# A two-helix minibinder on a phage protein helix: substitutions and their predicted effects

The target is a phage protein, possibly one domain of it, and the binder is a 68-residue minibinder built mainly from two helices. The site poses a mixed chemical problem. Most of it is a long helix whose exposed face alternates greasy side chains with polar ones, bordered by a short strand region and an acidic loop. A binder has to cover the nonpolar surface while coping with the polar and charged groups around it. Structures and outcomes alike are computed: a model folds each complex and rates its interface, and nothing here has been measured.

Target sequence: MPDEIKVDLENPEIKAAIQAAVDEAVKGLKDKNAELIKDKKELKDELGSLKSKVEGLDLDAIKVLLDKSNQDEESKLIAEGKIEEVIQKRTEKMREEHDKVLKAEKERADKAEAYAEKFKKSVVQSQIVQAAIELEALPEATPDIAFLAQTKFALDENGKAVAVDENGDVVIGKDGQTPMTPKEWVESLREQKPYYWPKPNGMGAPGSNNSKGQPDILKADGSVNMTKLAQLRNENPQLAKELAAKHGIKL

Starting design: MKKDDDDDDEDEEILEKLKKKVEENLKMALELAKNGSDPESFQFYAEEYQFYQALYMILLKKIKKKKN

This is the structural model for those sequences.
């Protein structure tokens, strides 16, 4: 037989003891519930007071900030009345954000400056190529001419390419007074790199019908060779007259 | 008498108009590049310069080929 706790549930004294224990437990629960209701009301009132004190602030943004800023530490500092430390911590965070914005702005400014420098270099290159075209250099030579010129020119404040030396100082052109232009520089290249231009007899504005009518009557210095002109006159008097007239000679 | 002669006159006139556009856009781009405060406007004028300069160069090559 197990050891029974012989409790007579019909015993009036035992029934009274059970009822008294139940009444005591119910009273304890009611008292605790009343205390919790009071605590909840006090917390709601305190929260309401705090919300009133921050009127005009974005409470959702403050709540998010508290959650993000290690809320346990800041809540402890506020509860301990260490408001100056909270302000200092938030001030440091605002400085870090400001420094990030400044760094990003500097990087954008640096990129814009680098692009402007690339643009200025491309303008110089275009003016060199333009000069080569104006002087009728071979199209195949244009990239080489631009390559040779790439460190020899800078852009002035008016957008004109001007020749510069190794120190960045302006190189003066043939007039002795104004900066050397791309056209002057490219023209000077003609003597050193004649293979960038068509062969002699094709360097001018060649005629399409030059089989008979365009003999060379010039000396090397550009003056008229009178012996060649006289020979041409014997072969084609009308053409000799026309060529002579071009050079100011009346036949 | 031929269309080639009429094309030469028209080409030279267009070349001068393109030259003006090139110079105008280059001037604007360089002014904006000096202070760097308006990179979008700088890029606009730089791109307009490049467009008109390319057309100018193409037409210039055409004119030089016709003279040869």

On the target helix, Tyr115, Ala116, Phe119 and Val123 form the first nonpolar stretch. Ser126 and Gln130 bring polarity, Val129 and Ile133 restore grease, and Glu134 and Glu136 add negative charge at the far end. Leu155 and Gly159 lie on the strands. In the starting design, binder helix 1 places Leu26, Ala29 and Leu30 near Phe119 and the strands, while helix 2 runs from Phe42 to Lys64 along the target helix.

Each mutant below is compared with the reference, meaning the best design so far.

## 1. A33G, Q53M and K61A

This mutant combines A33G on helix 1 with Q53M and K61A on helix 2. Predicted affinity increases, and it becomes the reference. Gln53 lies against target Ser126 and hydrogen-bonds to Gln130; Met53 gives up that bond but contacts both residues. Ala61 only grazes Ile133, where Lys61 had firmer contact, and Gly33 keeps a light touch on Ala116 but loses Lys120. The pose shifts, and binder Lys64 loses its salt bridge with Glu136. Swapping polar and charged side chains for nonpolar ones may suit this surface, though the three effects cannot be separated.

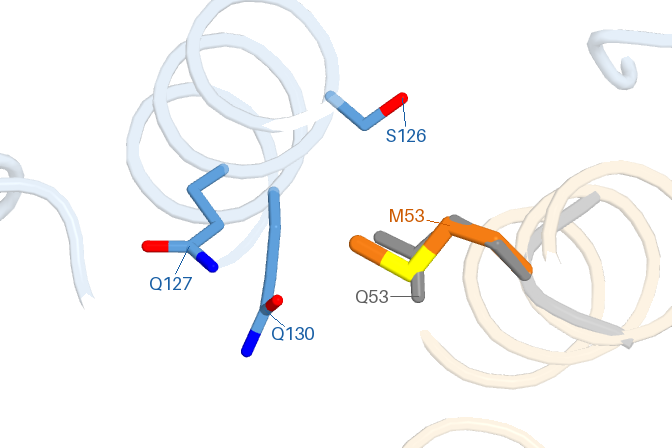
Close-up of Q53M, with the old side chain gray, the new one orange and target residues Ser126, Gln127 and Gln130 blue; the old binder is laid onto the new pose. The close-ups each come from a single predicted structure, whose polar contacts are dashed; the text counts only contacts that most of the models share.

## 2. K3Y, A29W and N35W

All three substitutions, K3Y, A29W and N35W, put large aromatic residues on helix 1. The mutant is predicted to destabilize the complex strongly, so the reference stands. Ala29 sits on target Phe119; Trp29 reaches Ala116 and Lys120 as well, yet the binder adopts a different pose. Residue 3 has no lasting target contact either way, and Trp35 loses the faint touch Asn35 had on Arg108. Trp is far bulkier than Ala, so crowding at position 29 is a plausible cause.

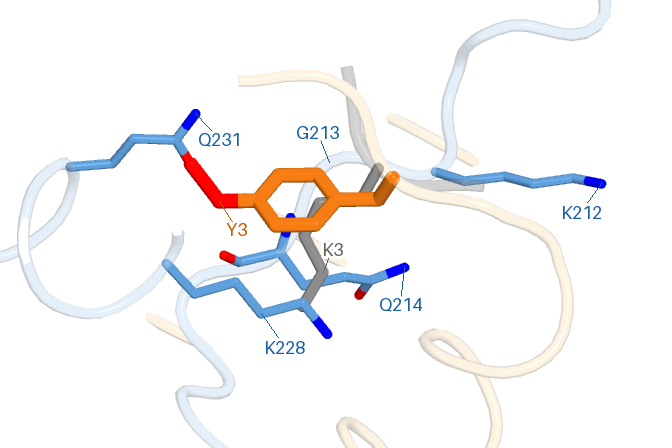
Close-up of K3Y, with target residues Lys212, Gly213, Gln214, Lys228 and Gln231; the old binder is laid onto the new pose.

## 3. M57L, K64V and N68R

Here M57L and K64V change the second half of helix 2, and N68R changes the tail after it. The mutant is predicted to improve binding and becomes the reference. Leu57 keeps all of Met57's contacts, with target Val129, Gln130 and Ile133. Val64 still rests on Glu136 but loses the hydrogen bond that the Lys64 side chain made to the backbone of Glu134. Residue 68 grazes Glu136 before and after. As the pose shifts, Ala61 settles more firmly on Ile133, while Met53 moves off Gln130. Arg68 brings positive charge near an acidic residue, which may help, but no single substitution can be credited.

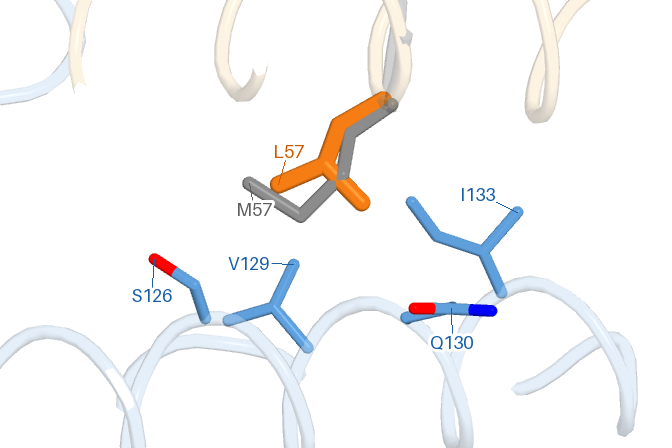
Close-up of M57L, with target residues Ser126, Val129, Gln130 and Ile133; the old binder is laid onto the new pose.

## 4. D7E, Y52W and L57K

D7E lies near the start of helix 1, while Y52W and L57K are on helix 2. Predicted affinity decreases, and the reference is unchanged. Lys57 keeps target Val129 and Ile133 but loses Gln130, and Ala61 loses Ile133. Trp52 lies on Val26, where Tyr52 only brushed Val22 and Ala25. Glu7 comes up against target Glu10, a like charge, though its backbone hydrogen-bonds to Lys15. A charged Lys among nonpolar neighbors is a likely contributor to the loss.

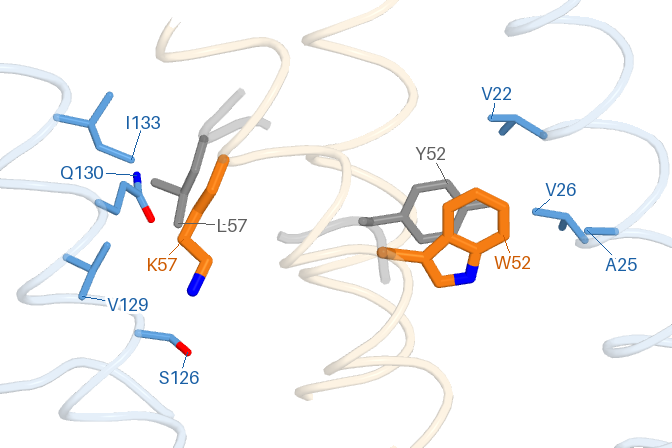
Close-up of L57K and Y52W, with target residues Val22, Ala25, Val26, Ser126, Val129, Gln130 and Ile133.

## 5. E10A, D11T and L59H

E10A and D11T alter helix 1, and L59H alters helix 2. The combination is predicted to impair binding severely, and the reference stays. Residues 10 and 11 have no lasting target contact in either design. Leu59 has a slight one, with target Leu9, which His59 loses. The pose shifts, and two contacts elsewhere disappear: Leu30 with Leu155 and Ala61 with Ile133. These losses point the right way, but the contacts do not show which substitution causes them.

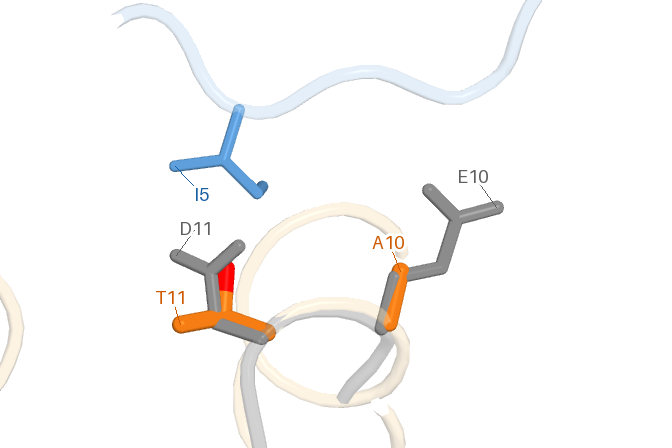
Close-up of D11T and E10A, with target residue Ile5; the old binder is laid onto the new pose.

## 6. D38F, Y45L and K62Y

D38F is in the loop between the helices; Y45L and K62Y are on helix 2. The mutant is predicted to be much weaker than the reference, which is kept. Of the three positions, only Lys62 contacts the target, lying along Leu9, and Tyr62 loses that contact. Positions 38 and 45 make no lasting contact before or after. The pose also shifts, but one lost contact at the edge hardly accounts for so large a drop, and the contacts leave it mostly unexplained.

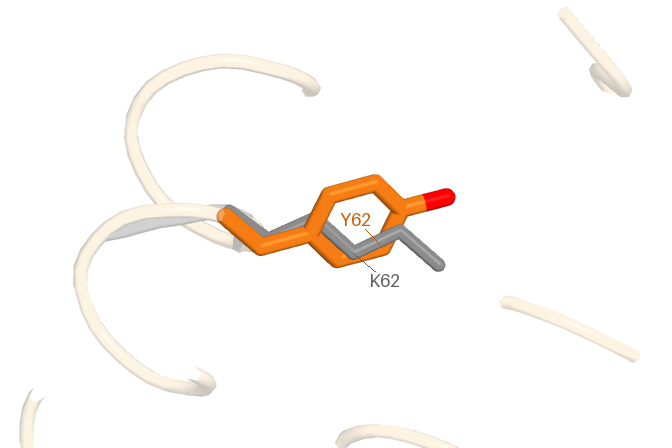
Close-up of K62Y, with no target residue close enough to be drawn; the old binder is laid onto the new pose.

## 7. K2N, S41A and K65E

K2N changes the N-terminal tail, and S41A and K65E change helix 2. Predicted affinity is essentially unchanged, and none of the three is carried forward. Ala41 brushes target Lys40, and Glu65 now lies on Leu9. In the shifted pose Val64 also reaches Ile133, and the Arg68 side chain hydrogen-bonds to the backbone of Glu136. The added contacts bring no predicted gain; a charged Glu probably earns little from a nonpolar Leu.

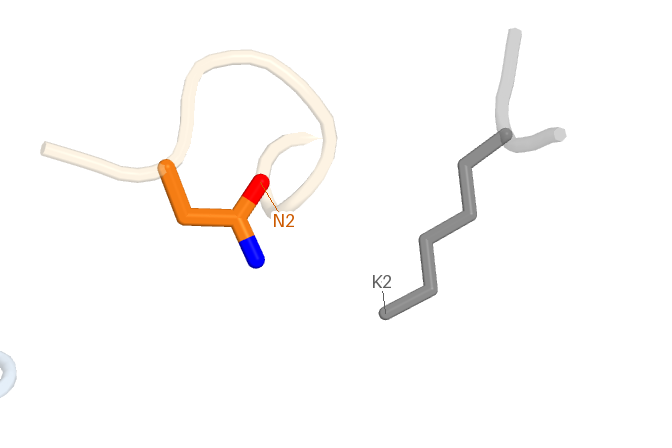
Close-up of K2N, with no target residue close enough to be drawn; the old binder is laid onto the new pose.

## 8. S41W, L57H and L59I

S41W, L57H and L59I all fall on helix 2. Together they are predicted to destabilize the complex by a large margin, leaving the reference in place. His57 actually gains contact: it keeps target Val129, Gln130 and Ile133, adds Ser126, and its side chain hydrogen-bonds to the Ser126 backbone. Trp41 grazes Leu29 and Asn33, Ile59 loses the light touch on Leu9, and Ala61 loses Ile133. One plausible cost is a polar ring where Leu57 had offered a nonpolar side chain.

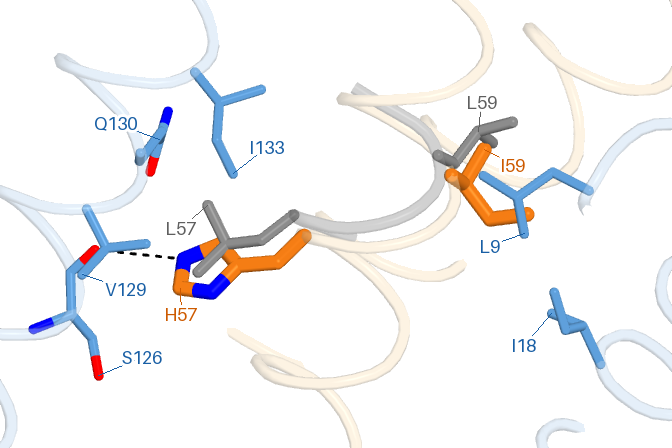
Close-up of L57H and L59I, with target residues Leu9, Ile18, Ser126, Val129, Gln130 and Ile133.

## 9. K2N, F51M and I58Q

K2N returns, this time with F51M and I58Q on helix 2. The mutant is predicted to stabilize the complex and becomes the reference. The contacts do not explain why. Residues 2 and 58 have no lasting target contact before or after, Met51 loses Phe51's light touch on target Ala21, and Leu30 no longer reaches Leu155. Polar Gln may simply be more at ease than Ile where no target surface covers it, but the three substitutions remain unseparated.

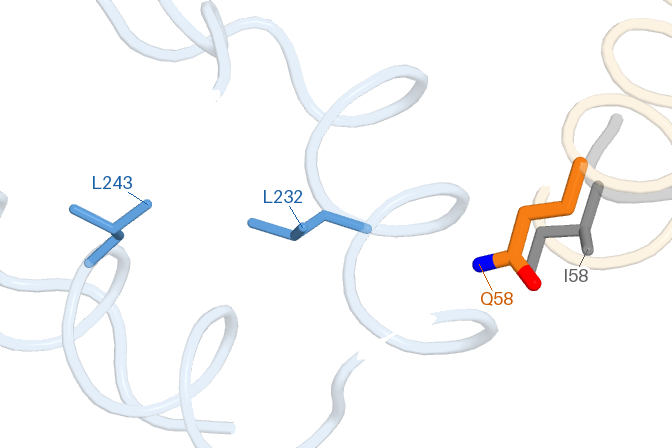
Close-up of I58Q, with target residues Leu232 and Leu243.

## 10. A29I, G36M and L57Y

A29I is on helix 1, G36M in the loop and L57Y on helix 2. The mutant is predicted to bind far more weakly, and the reference holds. The model cannot place it reliably, so its new contacts cannot be read. In the reference, Ala29 sits on target Phe119, Gly36 grazes Ala112, and Leu57 covers Val129, Gln130 and Ile133. Every substitution enlarges its side chain, so crowding is a reasonable guess.

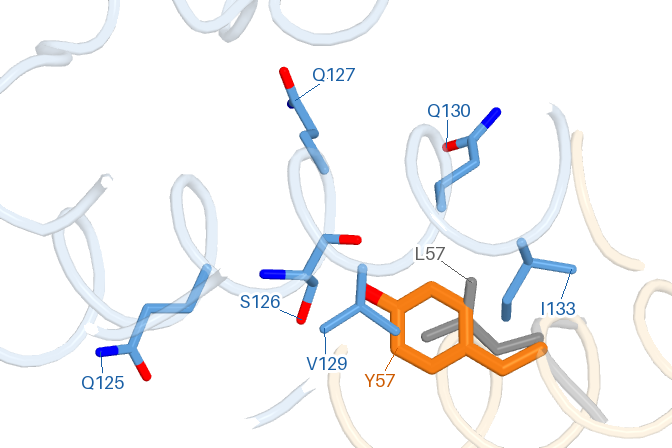
Close-up of L57Y, with target residues Gln125, Ser126, Gln127, Val129, Gln130 and Ile133; the mutant is laid onto the earlier design's pose.

## 11. K3V, E23D and Q43E

K3V and E23D modify helix 1, and Q43E modifies the start of helix 2. Predicted affinity barely moves, and the reference is retained. Residues 3 and 23 make no lasting contact in either design. Glu43 now lies on target Tyr115, which Gln43 did not hold in the reference, and Leu30 regains Leu155 as the pose shifts. Since the replaced side chains had no firm target contact, there was probably little to lose.

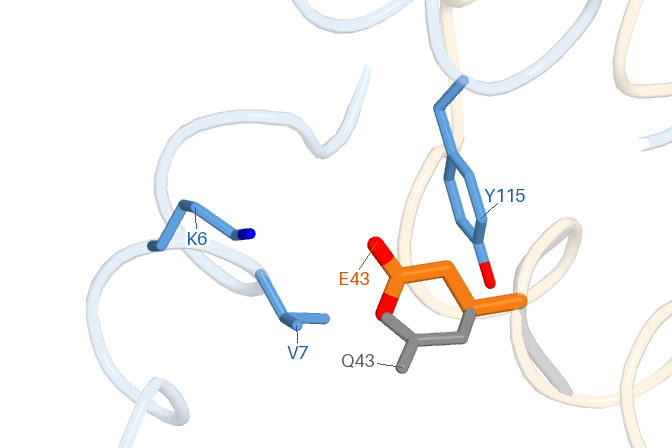
Close-up of Q43E, with target residues Lys6, Val7 and Tyr115; the old binder is laid onto the new pose.

## 12. M1S, D4S and D9A

M1S, D4S and D9A are clustered at the N-terminal end. The mutant is predicted to bind about as well as the reference, which is not replaced. None of these positions has a lasting target contact before or after. Removing two negative charges here therefore seems to matter little, consistent with a segment lying away from the interface.

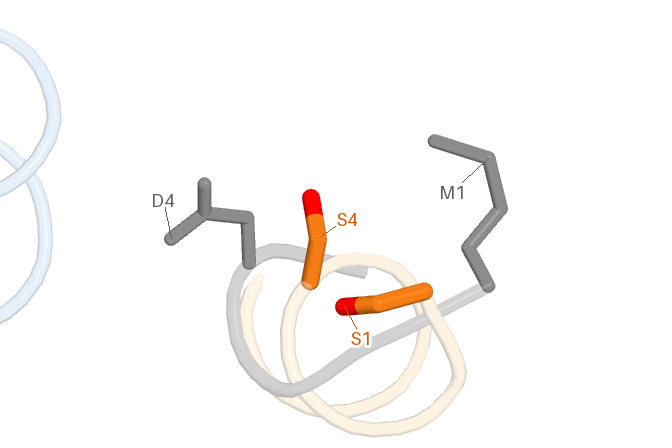
Close-up of M1S and D4S, with no target residue close enough to be drawn; the old binder is laid onto the new pose.

## 13. D11M, I14E and K65A

D11M and I14E are on helix 1, and K65A is near the end of helix 2. No meaningful change in affinity is predicted, and the reference continues. All three positions lack lasting target contact in both designs, even though I14E exchanges a greasy residue for a charged one. The pose shifts and Val64 gains Ile133, without a predicted benefit. Distance from the target probably explains the tolerance.

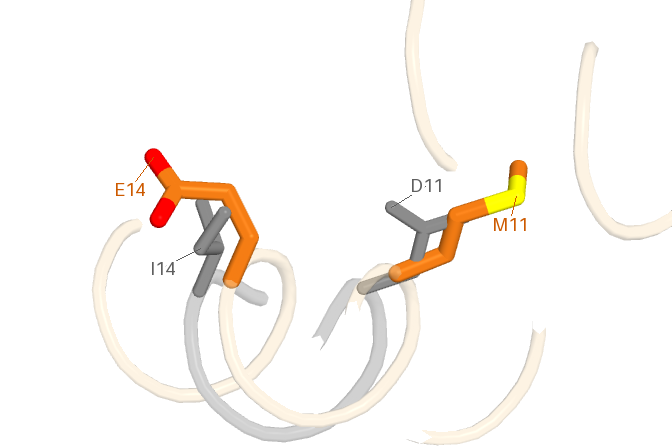
Close-up of I14E and D11M, with no target residue close enough to be drawn.

## 14. L30N, G33V and F42W

L30N and G33V are on helix 1, and F42W is at the start of helix 2. Predicted affinity decreases sharply, and the reference stays. Asn30 trades Leu30's contact with target Lys120 for a side-chain hydrogen bond to the Glu157 backbone. Val33 sits firmly on Ala116, which Gly33 only grazed. Trp42 keeps Tyr115 and Ala116 but loses Phe119, while Pro39 gains Ala112. Trp is larger than Phe and may not fit the same space, though the other two substitutions could also contribute.

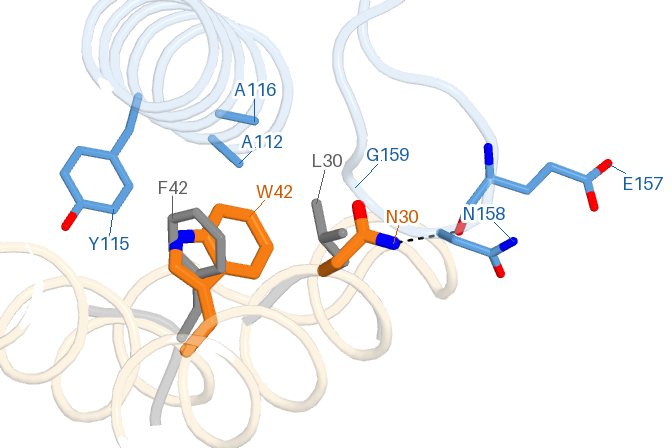
Close-up of F42W and L30N, with target residues Ala112, Tyr115, Ala116, Glu157, Asn158 and Gly159; the old binder is laid onto the new pose.

## 15. A29V, L30N and Y49H

A29V and L30N are adjacent on helix 1, and Y49H is in the middle of helix 2. The mutant is predicted to impair binding greatly, so the reference remains. Val29 keeps target Phe119, Asn30 moves from Lys120 to Asn158, and His49 keeps Phe119 but loses Val123. Leu26 also loses Phe119. New contacts appear, from Ala46 to Tyr115, Gln50 to Phe119 and Val64 to Ile133, but they do not compensate. His is smaller and more polar than Tyr, which may weaken its hold on this nonpolar patch.

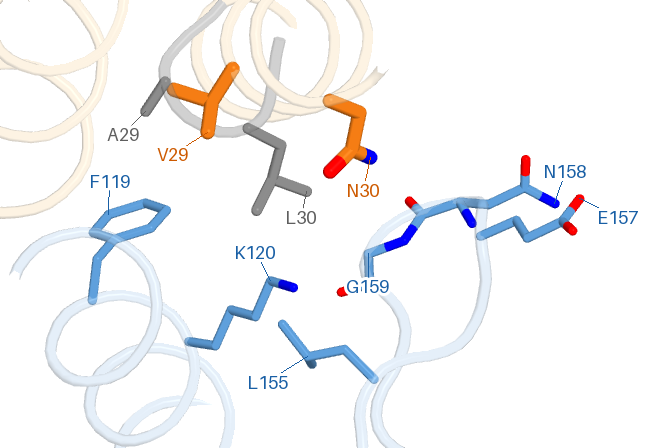
Close-up of L30N and A29V, with target residues Phe119, Lys120, Leu155, Glu157, Asn158 and Gly159.

## 16. F42L, Y49I and M53E

F42L, Y49I and M53E all strike the contact face of helix 2. A large loss of affinity is predicted, and the reference is kept. No reliable placement emerges for the mutant, so only the old contacts can be described: Phe42 on target Tyr115, Ala116 and Phe119; Tyr49 on Phe119 and Val123; Met53 on Ser126. The mutant removes two aromatic rings and adds a negative charge, a combination likely to weaken a largely nonpolar contact.

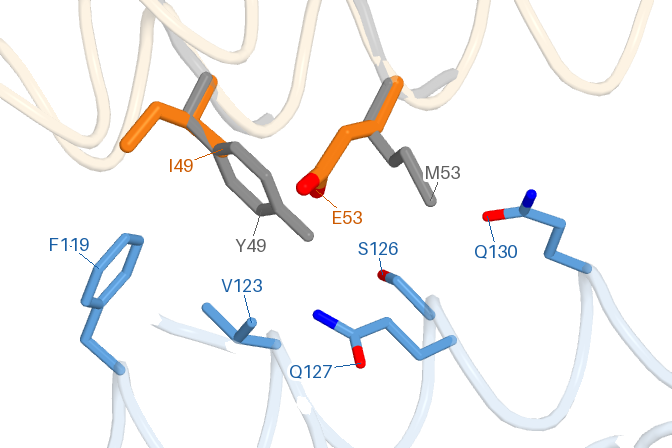
Close-up of M53E and Y49I, with target residues Phe119, Val123, Ser126, Gln127 and Gln130; the mutant is laid onto the earlier design's pose.

## 17. M1S, D7E and A29G

M1S is in the N-terminal tail, with D7E and A29G on helix 1. The prediction is neutral, and the reference does not change. Gly29 only grazes target Phe119, where Ala29 had firmer contact. Glu7 lightly touches target Lys15, and residue 1 has no lasting contact before or after. The pose shifts as well, and the contacts alone do not show how these small effects balance. Gly is smaller than Ala, so it at least adds no crowding beside Phe119.

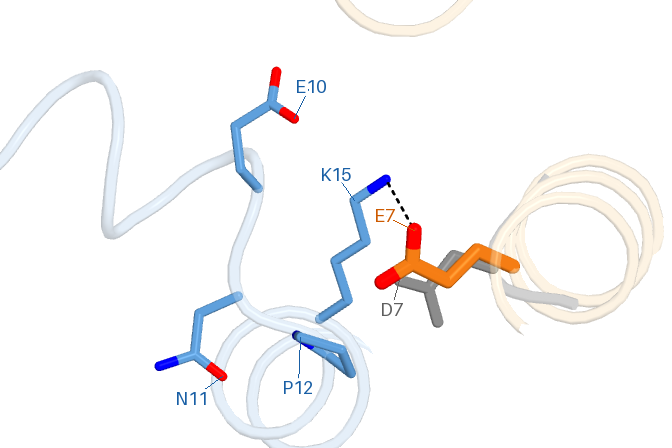
Close-up of D7E, with target residues Glu10, Asn11, Pro12 and Lys15; the old binder is laid onto the new pose.

## 18. L26I, Y49L and K65R

L26I is on helix 1; Y49L and K65R are on helix 2. The mutant is predicted to destabilize the complex severely, and the reference stands. Ile26 keeps target Val123 and Gly159 but loses Phe119, while Leu49 keeps Phe119 but loses Val123. Gains elsewhere do not make up for this: Arg65 on Pro139, Leu30 on Leu155, Leu60 on Glu134, and a salt bridge from Glu23 to Lys160. Leu49 lacks Tyr's aromatic ring, a likely part of the cost.

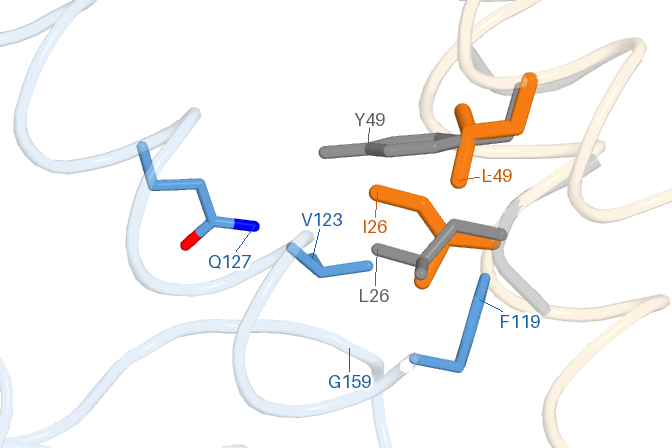
Close-up of L26I and Y49L, with target residues Phe119, Val123, Gln127 and Gly159; the old binder is laid onto the new pose.

## The best design

The best design overall is the mutant from section 9, which carries K2N, A33G, F51M, Q53M, M57L, I58Q, K61A, K64V and N68R. Its predicted affinity is far higher than that of the starting design, and the model places its interface with confidence.

Final design: MNKDDDDDDEDEEILEKLKKKVEENLKMALELGKNGSDPESFQFYAEEYQMYMALYLQLLAKIVKKKR

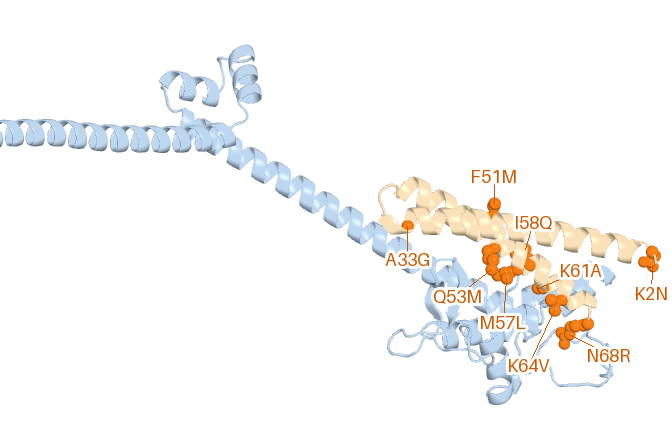
The whole final complex, with the target pale blue, the binder pale orange and the side chains that differ from the start shown as orange spheres.

## What this target wants from a binder

The predictions favor a nonpolar seam along the target helix, with aromatic residues at one end. Phe42 covers Tyr115, Ala116 and Phe119, and Tyr49 bridges Phe119 and Val123. Every replacement tried at either position, whether Trp or Leu at 42, or His, Ile or Leu at 49, falls in a much weaker mutant, though always with other substitutions.

Farther along, Leu57 on Val129, Gln130 and Ile133 looks best as a mid-sized nonpolar residue: Lys, His and Tyr there all accompany losses. Met53 beside Ser126 and Ala61 beside Ile133 belong to an improved combination, and Glu at 53 appears in a failing one. At the acidic end, Val64 rests on Glu136 and Arg68 forms a salt bridge with it, so a positive charge is reasonable there.

On helix 1, Leu26 and Leu30 supply nonpolar contact, and both mutants with Asn30 are much weaker. Position 29 should stay small: Gly is tolerated in a neutral mutant, while Val, Ile and Trp all appear in poor ones.

What to avoid, then, is bulk beside Phe119 on helix 1, and charge or added polarity in the nonpolar seam. More contacts are no guarantee, as His57 shows. The N-terminal segment tolerates several changes, but distance from the target is not a license to change anything: some losses involve positions with little or no contact and remain unexplained.